User: The target is a muconolactone isomerase domain-containing protein from Leptolinea, possibly just one domain of it: MEIENYPVQWNDVDPALLKAEARRVFDLQQADRIRQIHFRQDTKSAVIEWECDTEEEVRNLLDTFPLVQAGLIHFEIIPLIPYSGFNRLFR

The starting design is an 88-residue minibinder: HSLWFFNVLFPLPDGGPLFLQIGAENPAEAEQLMDAIFDVMGDPGLSQREKLERIAAILEEAIRRTRNPEVRRSAEEQLAEVRRALAQ

Backbone model:
């Protein structure tokens, strides 16, 4: 789940950075590492479903996101278990 | 028949960002649409309104060209979002 580190002034963000973010996400979808992306209606935050073996692998991939590297956003990882619908929030 | 999506965060001055999720029939089509839209977004000669108008035109062309009803529906949904922003 995407979380803005601070209220971001999106009008001040370089369009090239926004393109790089979209490209990175698209490339990961094409590589079958991202299964789905949803947007929460209440917070306007991205929720990414990953196809990865470990939480560490997901964190490593998230660290390659241009907006994460720029310090504008971060992600909380929520592990999903297919049988139980069990969810944990990491803060 | 799964669509290939890419995501656009379009900054707005008064209402926060506009989020678009644009679907294409295949990865090459998605890449072409993504490049076209971000070329518009990065054009310093266009006002914000002109950028939205160009993005709407890109979506309208995608709607005209596609024979895939899922692509058409997805593009129509996103075009409606762009038109609402233009009406602001």

How does it sit?

Reply: All structures and binding effects here are computed, not measured. The binder's first helix lays A30, M34 and F38 along the target's L18, K19, A22, R23 and F26, while its E31 forms a salt bridge with R23. On the binder's strands, L9, P11 and P17 gather around target W10, F19 rests on target F39 and K44, and L12 and Q21 make hydrogen bonds. This design is the first template, the best so far against which each variant is compared.

User: Binder F38 packs against target L18, K19 and A22. Which direction does binding move with F38->Q?

Reply: Sharply downward, in the prediction. The variant cannot be placed on the target with confidence. Glutamine probably fails to replace the broad, nonpolar ring covering this part of the target's helix.

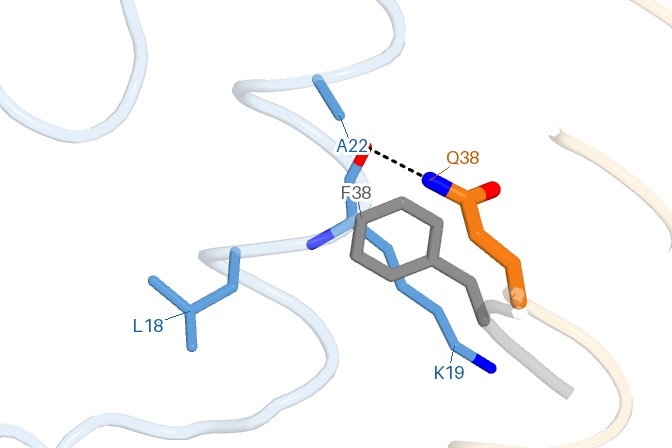
F38->Q beside target L18, K19 and A22, with the old side chain gray, the new one orange and target residues blue. The close-ups each come from a single predicted structure, whose polar contacts are dashed; the description keeps to bonds found in a majority of the models.

User: Binder L12, in the first strand, hydrogen-bonds through its backbone to target N11. Does L12->M gain or lose affinity?

Reply: Neither; predicted affinity is conserved, and L12 stays. Methionine keeps the bond, as suits a backbone contact, though binder M34 slips off target A22.

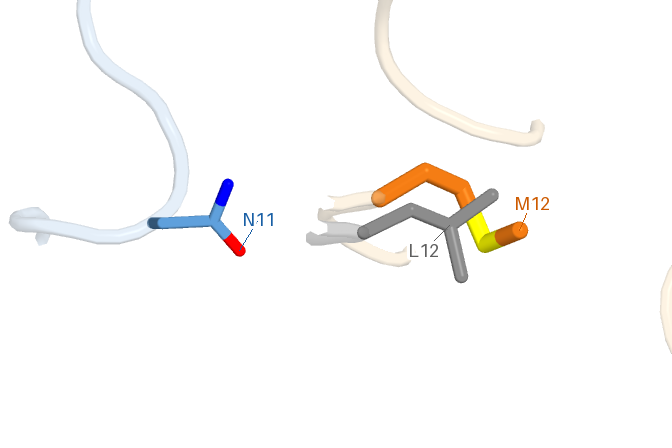
L12->M next to target N11.

User: Binder F19, in the second strand, lies on target F39 and K44. Would F19->Y bind less well than the template?

Reply: No, about as well in the model, so the template stands. Tyrosine covers the same residues, and its hydroxyl seems to add little.

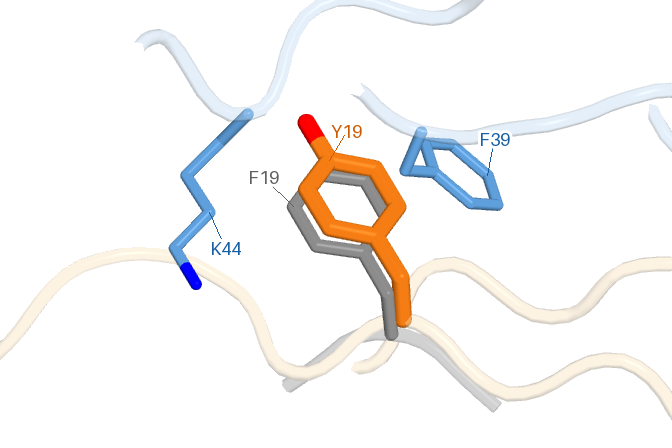
F19->Y with target F39 and K44.

User: Binder F6, in the first strand, only grazes target F26. What's the verdict on F6->M?

Reply: Neutral. Predicted binding is essentially unchanged, and F6 stays. Methionine makes no lasting contact. Binder P13 and G15 gain backbone hydrogen bonds to target N11 and W10, respectively, while binder M34 loses target A22, with no evident net benefit.

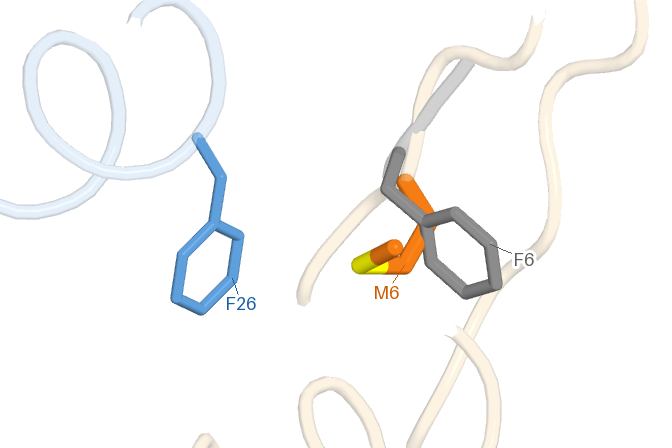
F6->M near target F26.

User: In the binder's first helix, M41 brushes target P15 and L18, and G42 brushes P15. Is M41->I + G42->L better, worse or the same?

Reply: About the same, as computed, so neither edit is kept. I41 only skims target P15, while L42 packs on P15 and A16. Extra nonpolar contact at this edge apparently offers little, although the pair could hide opposing effects.

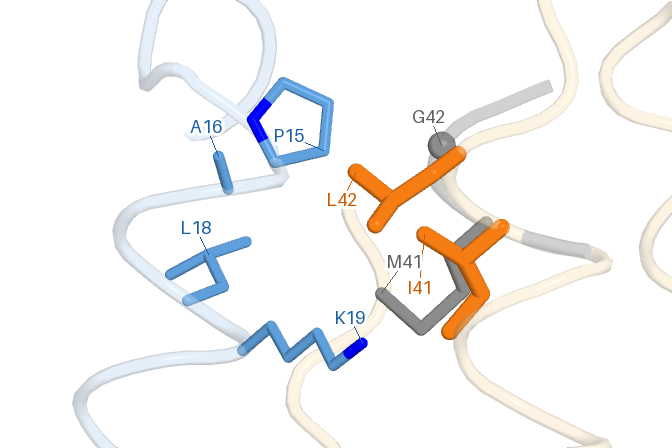
M41->I + G42->L with target P15, A16, L18 and K19.

User: Binder N68 sits in a loop with no lasting target contact. With N68->D, would the binder hold on more firmly?

Reply: No, it is expected to hold about as firmly as before, and N68 stays. Aspartate also lacks a steady partner, so the charge is probably too remote to matter.

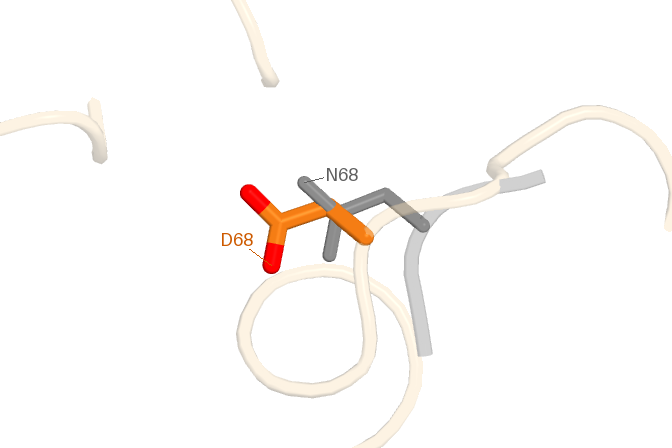
N68->D, with no target residue close enough to draw.

User: Binder I22, in the second strand, makes no steady target contact, and A30, in the first helix, packs on target F26. Which way does binding move with I22->V + A30->L?

Reply: Downward, by prediction, and no reliable bound arrangement emerges. Leucine may crowd target F26 where alanine fits, or valine may loosen the binder's own packing. The two effects cannot be separated, and both edits are dropped.

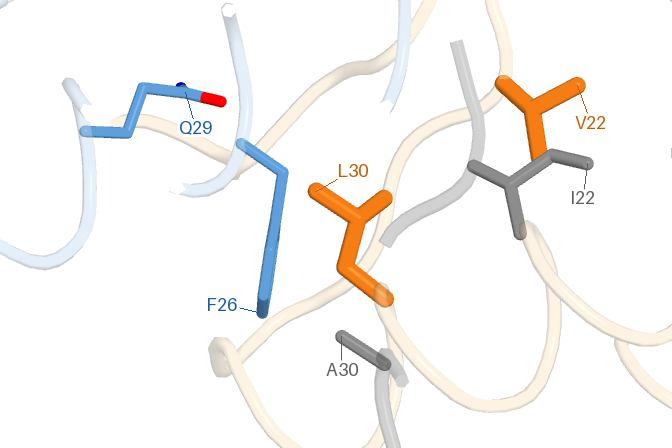
I22->V + A30->L with target F26 and Q29.

User: Binder D35, on the same helix, lightly touches target K19. Does D35->W gain or lose affinity?

Reply: It loses a great deal of predicted affinity, and its placement becomes uncertain. A bulky indole replacing a small acid probably suits neither the space nor the positive charge around target K19 and R23. D35 stays.

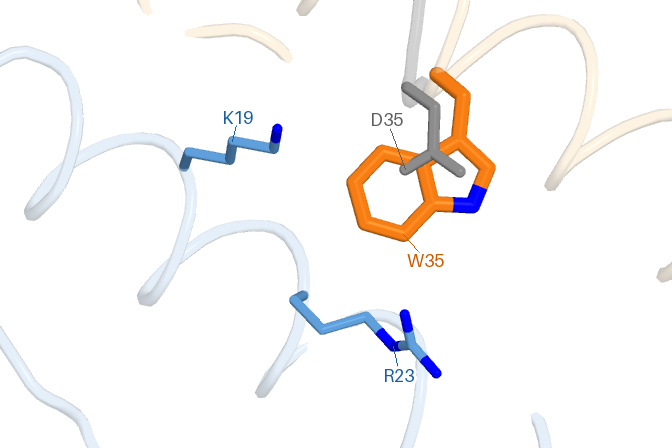
D35->W beside target K19 and R23.

User: Back to binder F19, on target F39 and K44. Would F19->P bind less well?

Reply: No, it is predicted to bind better, and it becomes the template. Proline touches the same residues, while binder M34 loses target A22, so the contacts don't explain the gain. Since phenylalanine and tyrosine perform alike, proline's compact ring or restricted backbone may be what helps.

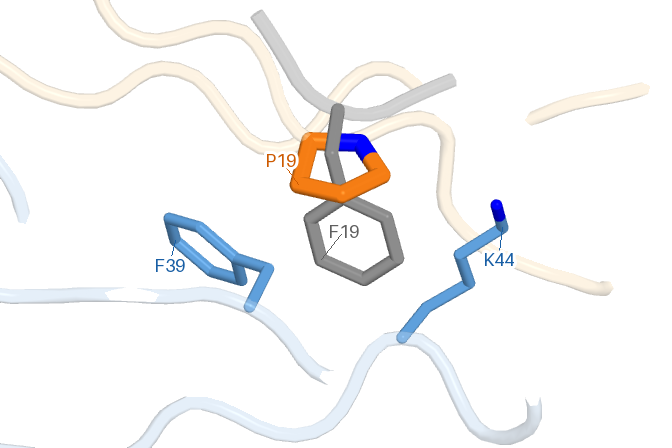
F19->P with target F39 and K44.

User: Binder L9 and P17, on the first and second strands, both pack on target W10. What's the verdict on L9->R + P17->M?

Reply: Favourable: modelled binding improves, and both edits enter the template. R9 forms a salt bridge with target E2 and lies against W10, L18, F39 and L67. M17 reaches target F39 as well as W10. Longer side chains plausibly cover more of this nonpolar patch, but neither edit can be credited alone.

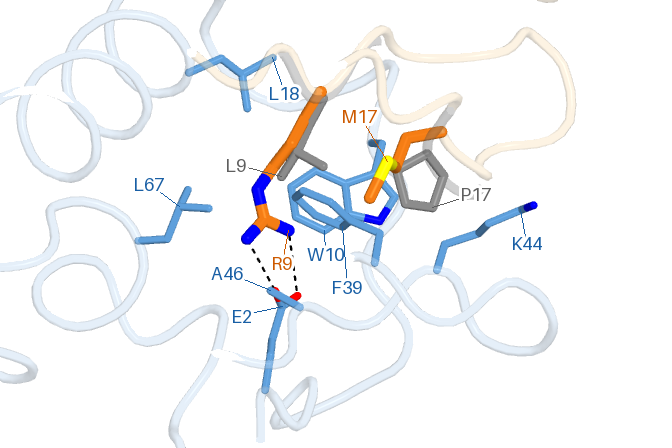
L9->R + P17->M among target E2, W10, L18, F39 and L67.

User: Binder W4, in the opening loop, rests on target Q30, and R9 has that salt bridge and packing. Is W4->N + R9->L better, worse or the same?

Reply: Better, as computed, and this is the new template. N4 hydrogen-bonds to target Q30, and the restored L9 packs on target W10 and F39. Binder P27 and E31 gain contact with target Q30 and F26, respectively, while binder M17 loses target F39. A small amide may suit Q30 better than an indole, though the edits aren't separated. The salt bridge to target E2 is evidently dispensable.

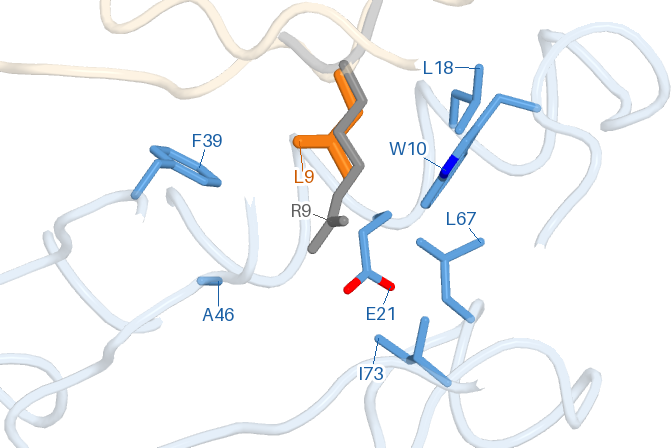
The R9->L edit with target W10, L18, F39 and L67.

User: Binder M17 now packs on target W10. With M17->Q, would the binder hold on more firmly?

Reply: No, less firmly, the prediction says, so M17 stays. Glutamine still touches target W10, but binder L9 loses its contact with that ring. The side chains are similar in length, which suggests that methionine's nonpolar character holds this cluster together.

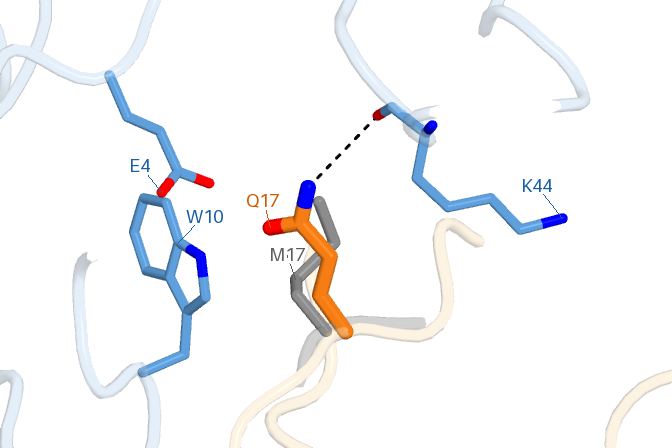
M17->Q with target E4, W10 and K44.

User: Binder F5, in the opening loop, just skims target F26 and Q29. Which direction does binding move with F5->P?

Reply: Upward in the model, and P5 joins the template. Proline itself hardly touches those residues either, but binder F6 now packs on target F26, and binder M34 regains target A22. The benefit is probably indirect, with a stiffer loop positioning its neighbours.

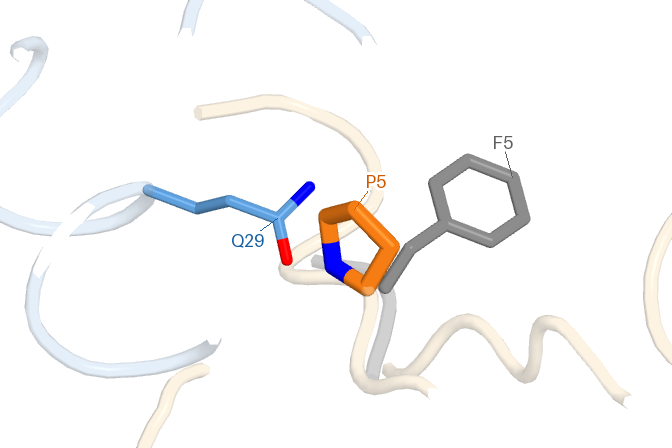
F5->P near target Q29.

User: Binder G16, in the second strand, makes glancing contact with target W10. Does G16->W gain or lose affinity?

Reply: It loses predicted affinity, so G16 stays. Tryptophan packs on target K44, and binder M17 gains target F39 and K44, but binder N7 loses target F39. The added contacts may come at the cost of distorting a strand that relies on glycine's flexibility.

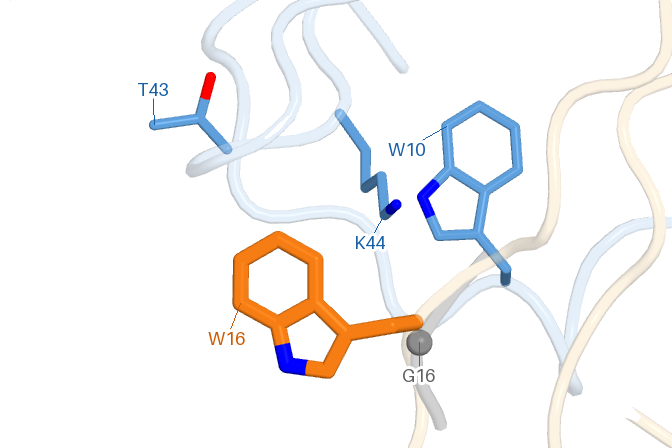
G16->W with target W10, T43 and K44.

User: Binder E31 pairs with target R23 and packs on F26. Would E31->R bind less well?

Reply: Yes, it is expected to bind less well, and E31 stays. Arginine keeps the packing and finds a salt bridge with target D27, but sits close to the like charge of target R23. Binder D35 picks up R23, while binder L12 loses its bond to target N11. Repulsion probably outweighs the new pairings.

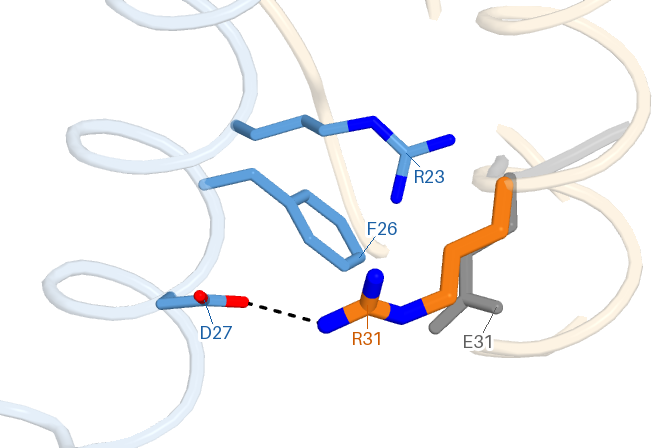
E31->R with target R23, F26 and D27.

User: Binder G15, in the second strand, brushes target V8, Q9, W10 and N11. What's the verdict on G15->D?

Reply: Neutral, with predicted binding about level, so G15 stays. Aspartate packs on target Q9 and hydrogen-bonds to N11, but binder P13 loses its own bond to N11, and binder N7 loses target F39. It looks like an even trade.

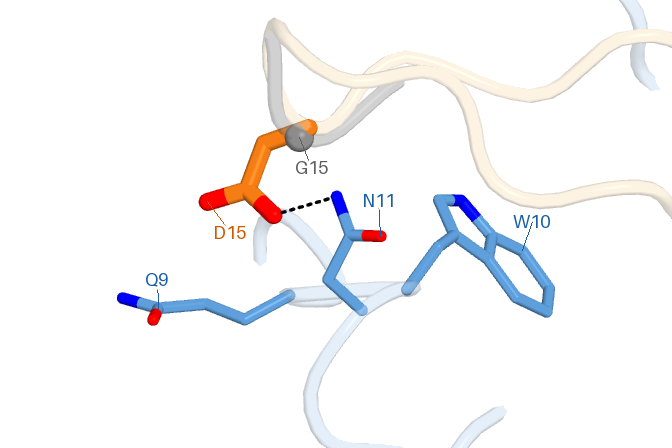
G15->D with target Q9, W10 and N11.

User: Binder M34 packs on target A22, R23 and F26. Is M34->Y better, worse or the same?

Reply: Worse, by prediction, so M34 stays. Tyrosine hydrogen-bonds to the backbone of target K19 and packs on K19, A22 and R23, but leaves F26. Binder E31 also loses target F26, and binder N7 and P27 lose target F39 and Q30, respectively. The rigid ring probably shifts the helix, costing more than the bond returns.

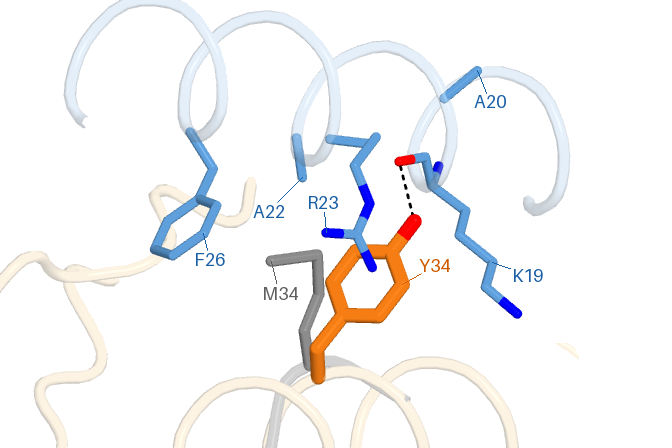
M34->Y with target K19, A22, R23 and F26.

User: Which design is best overall?

Reply: The one carrying W4->N + F5->P + P17->M + F19->P. It is predicted to bind far better than the start, with a confidently modelled interface: HSLNPFNVLFPLPDGGMLPLQIGAENPAEAEQLMDAIFDVMGDPGLSQREKLERIAAILEEAIRRTRNPEVRRSAEEQLAEVRRALAQ

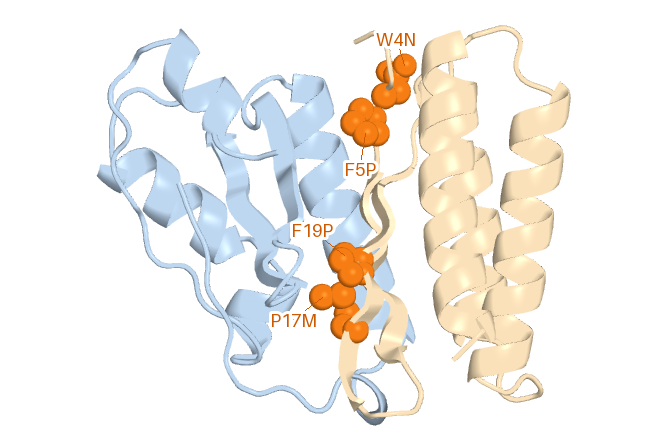
The final complex, with the target pale blue, the binder pale orange and side chains that differ from the start as orange spheres.

User: So what does this target want from a binder?

Reply: The predictions favor nonpolar cover over two regions. Along the target's helix, from L18 to F26, they favor an aromatic ring at binder position 38, flexible methionine at 34 and probably a small residue at 30, with binder F6 also meeting target F26. Around target W10 and F39, they favor binder L9, P11 and M17, with proline at 19 in preference to an aromatic ring.

Polar contacts frame these regions. Acids at binder 31 and 35 pair with target R23 and K19. The binder's backbone at 12 and 13 hydrogen-bonds to target N11, and binder Q21 to the backbone of target I37. Binder H1, N4 and N7 bond with the patch formed by target Q29, Q30 and D32, and proline at 5 appears to support them or their neighbours indirectly.

The predictions argue against glutamine at binder 17 or 38, bulky aromatics at 16, 34 or 35, and positive charge at 31, facing target R23. They favor a new contact only when it fits without costing too much of the existing interface.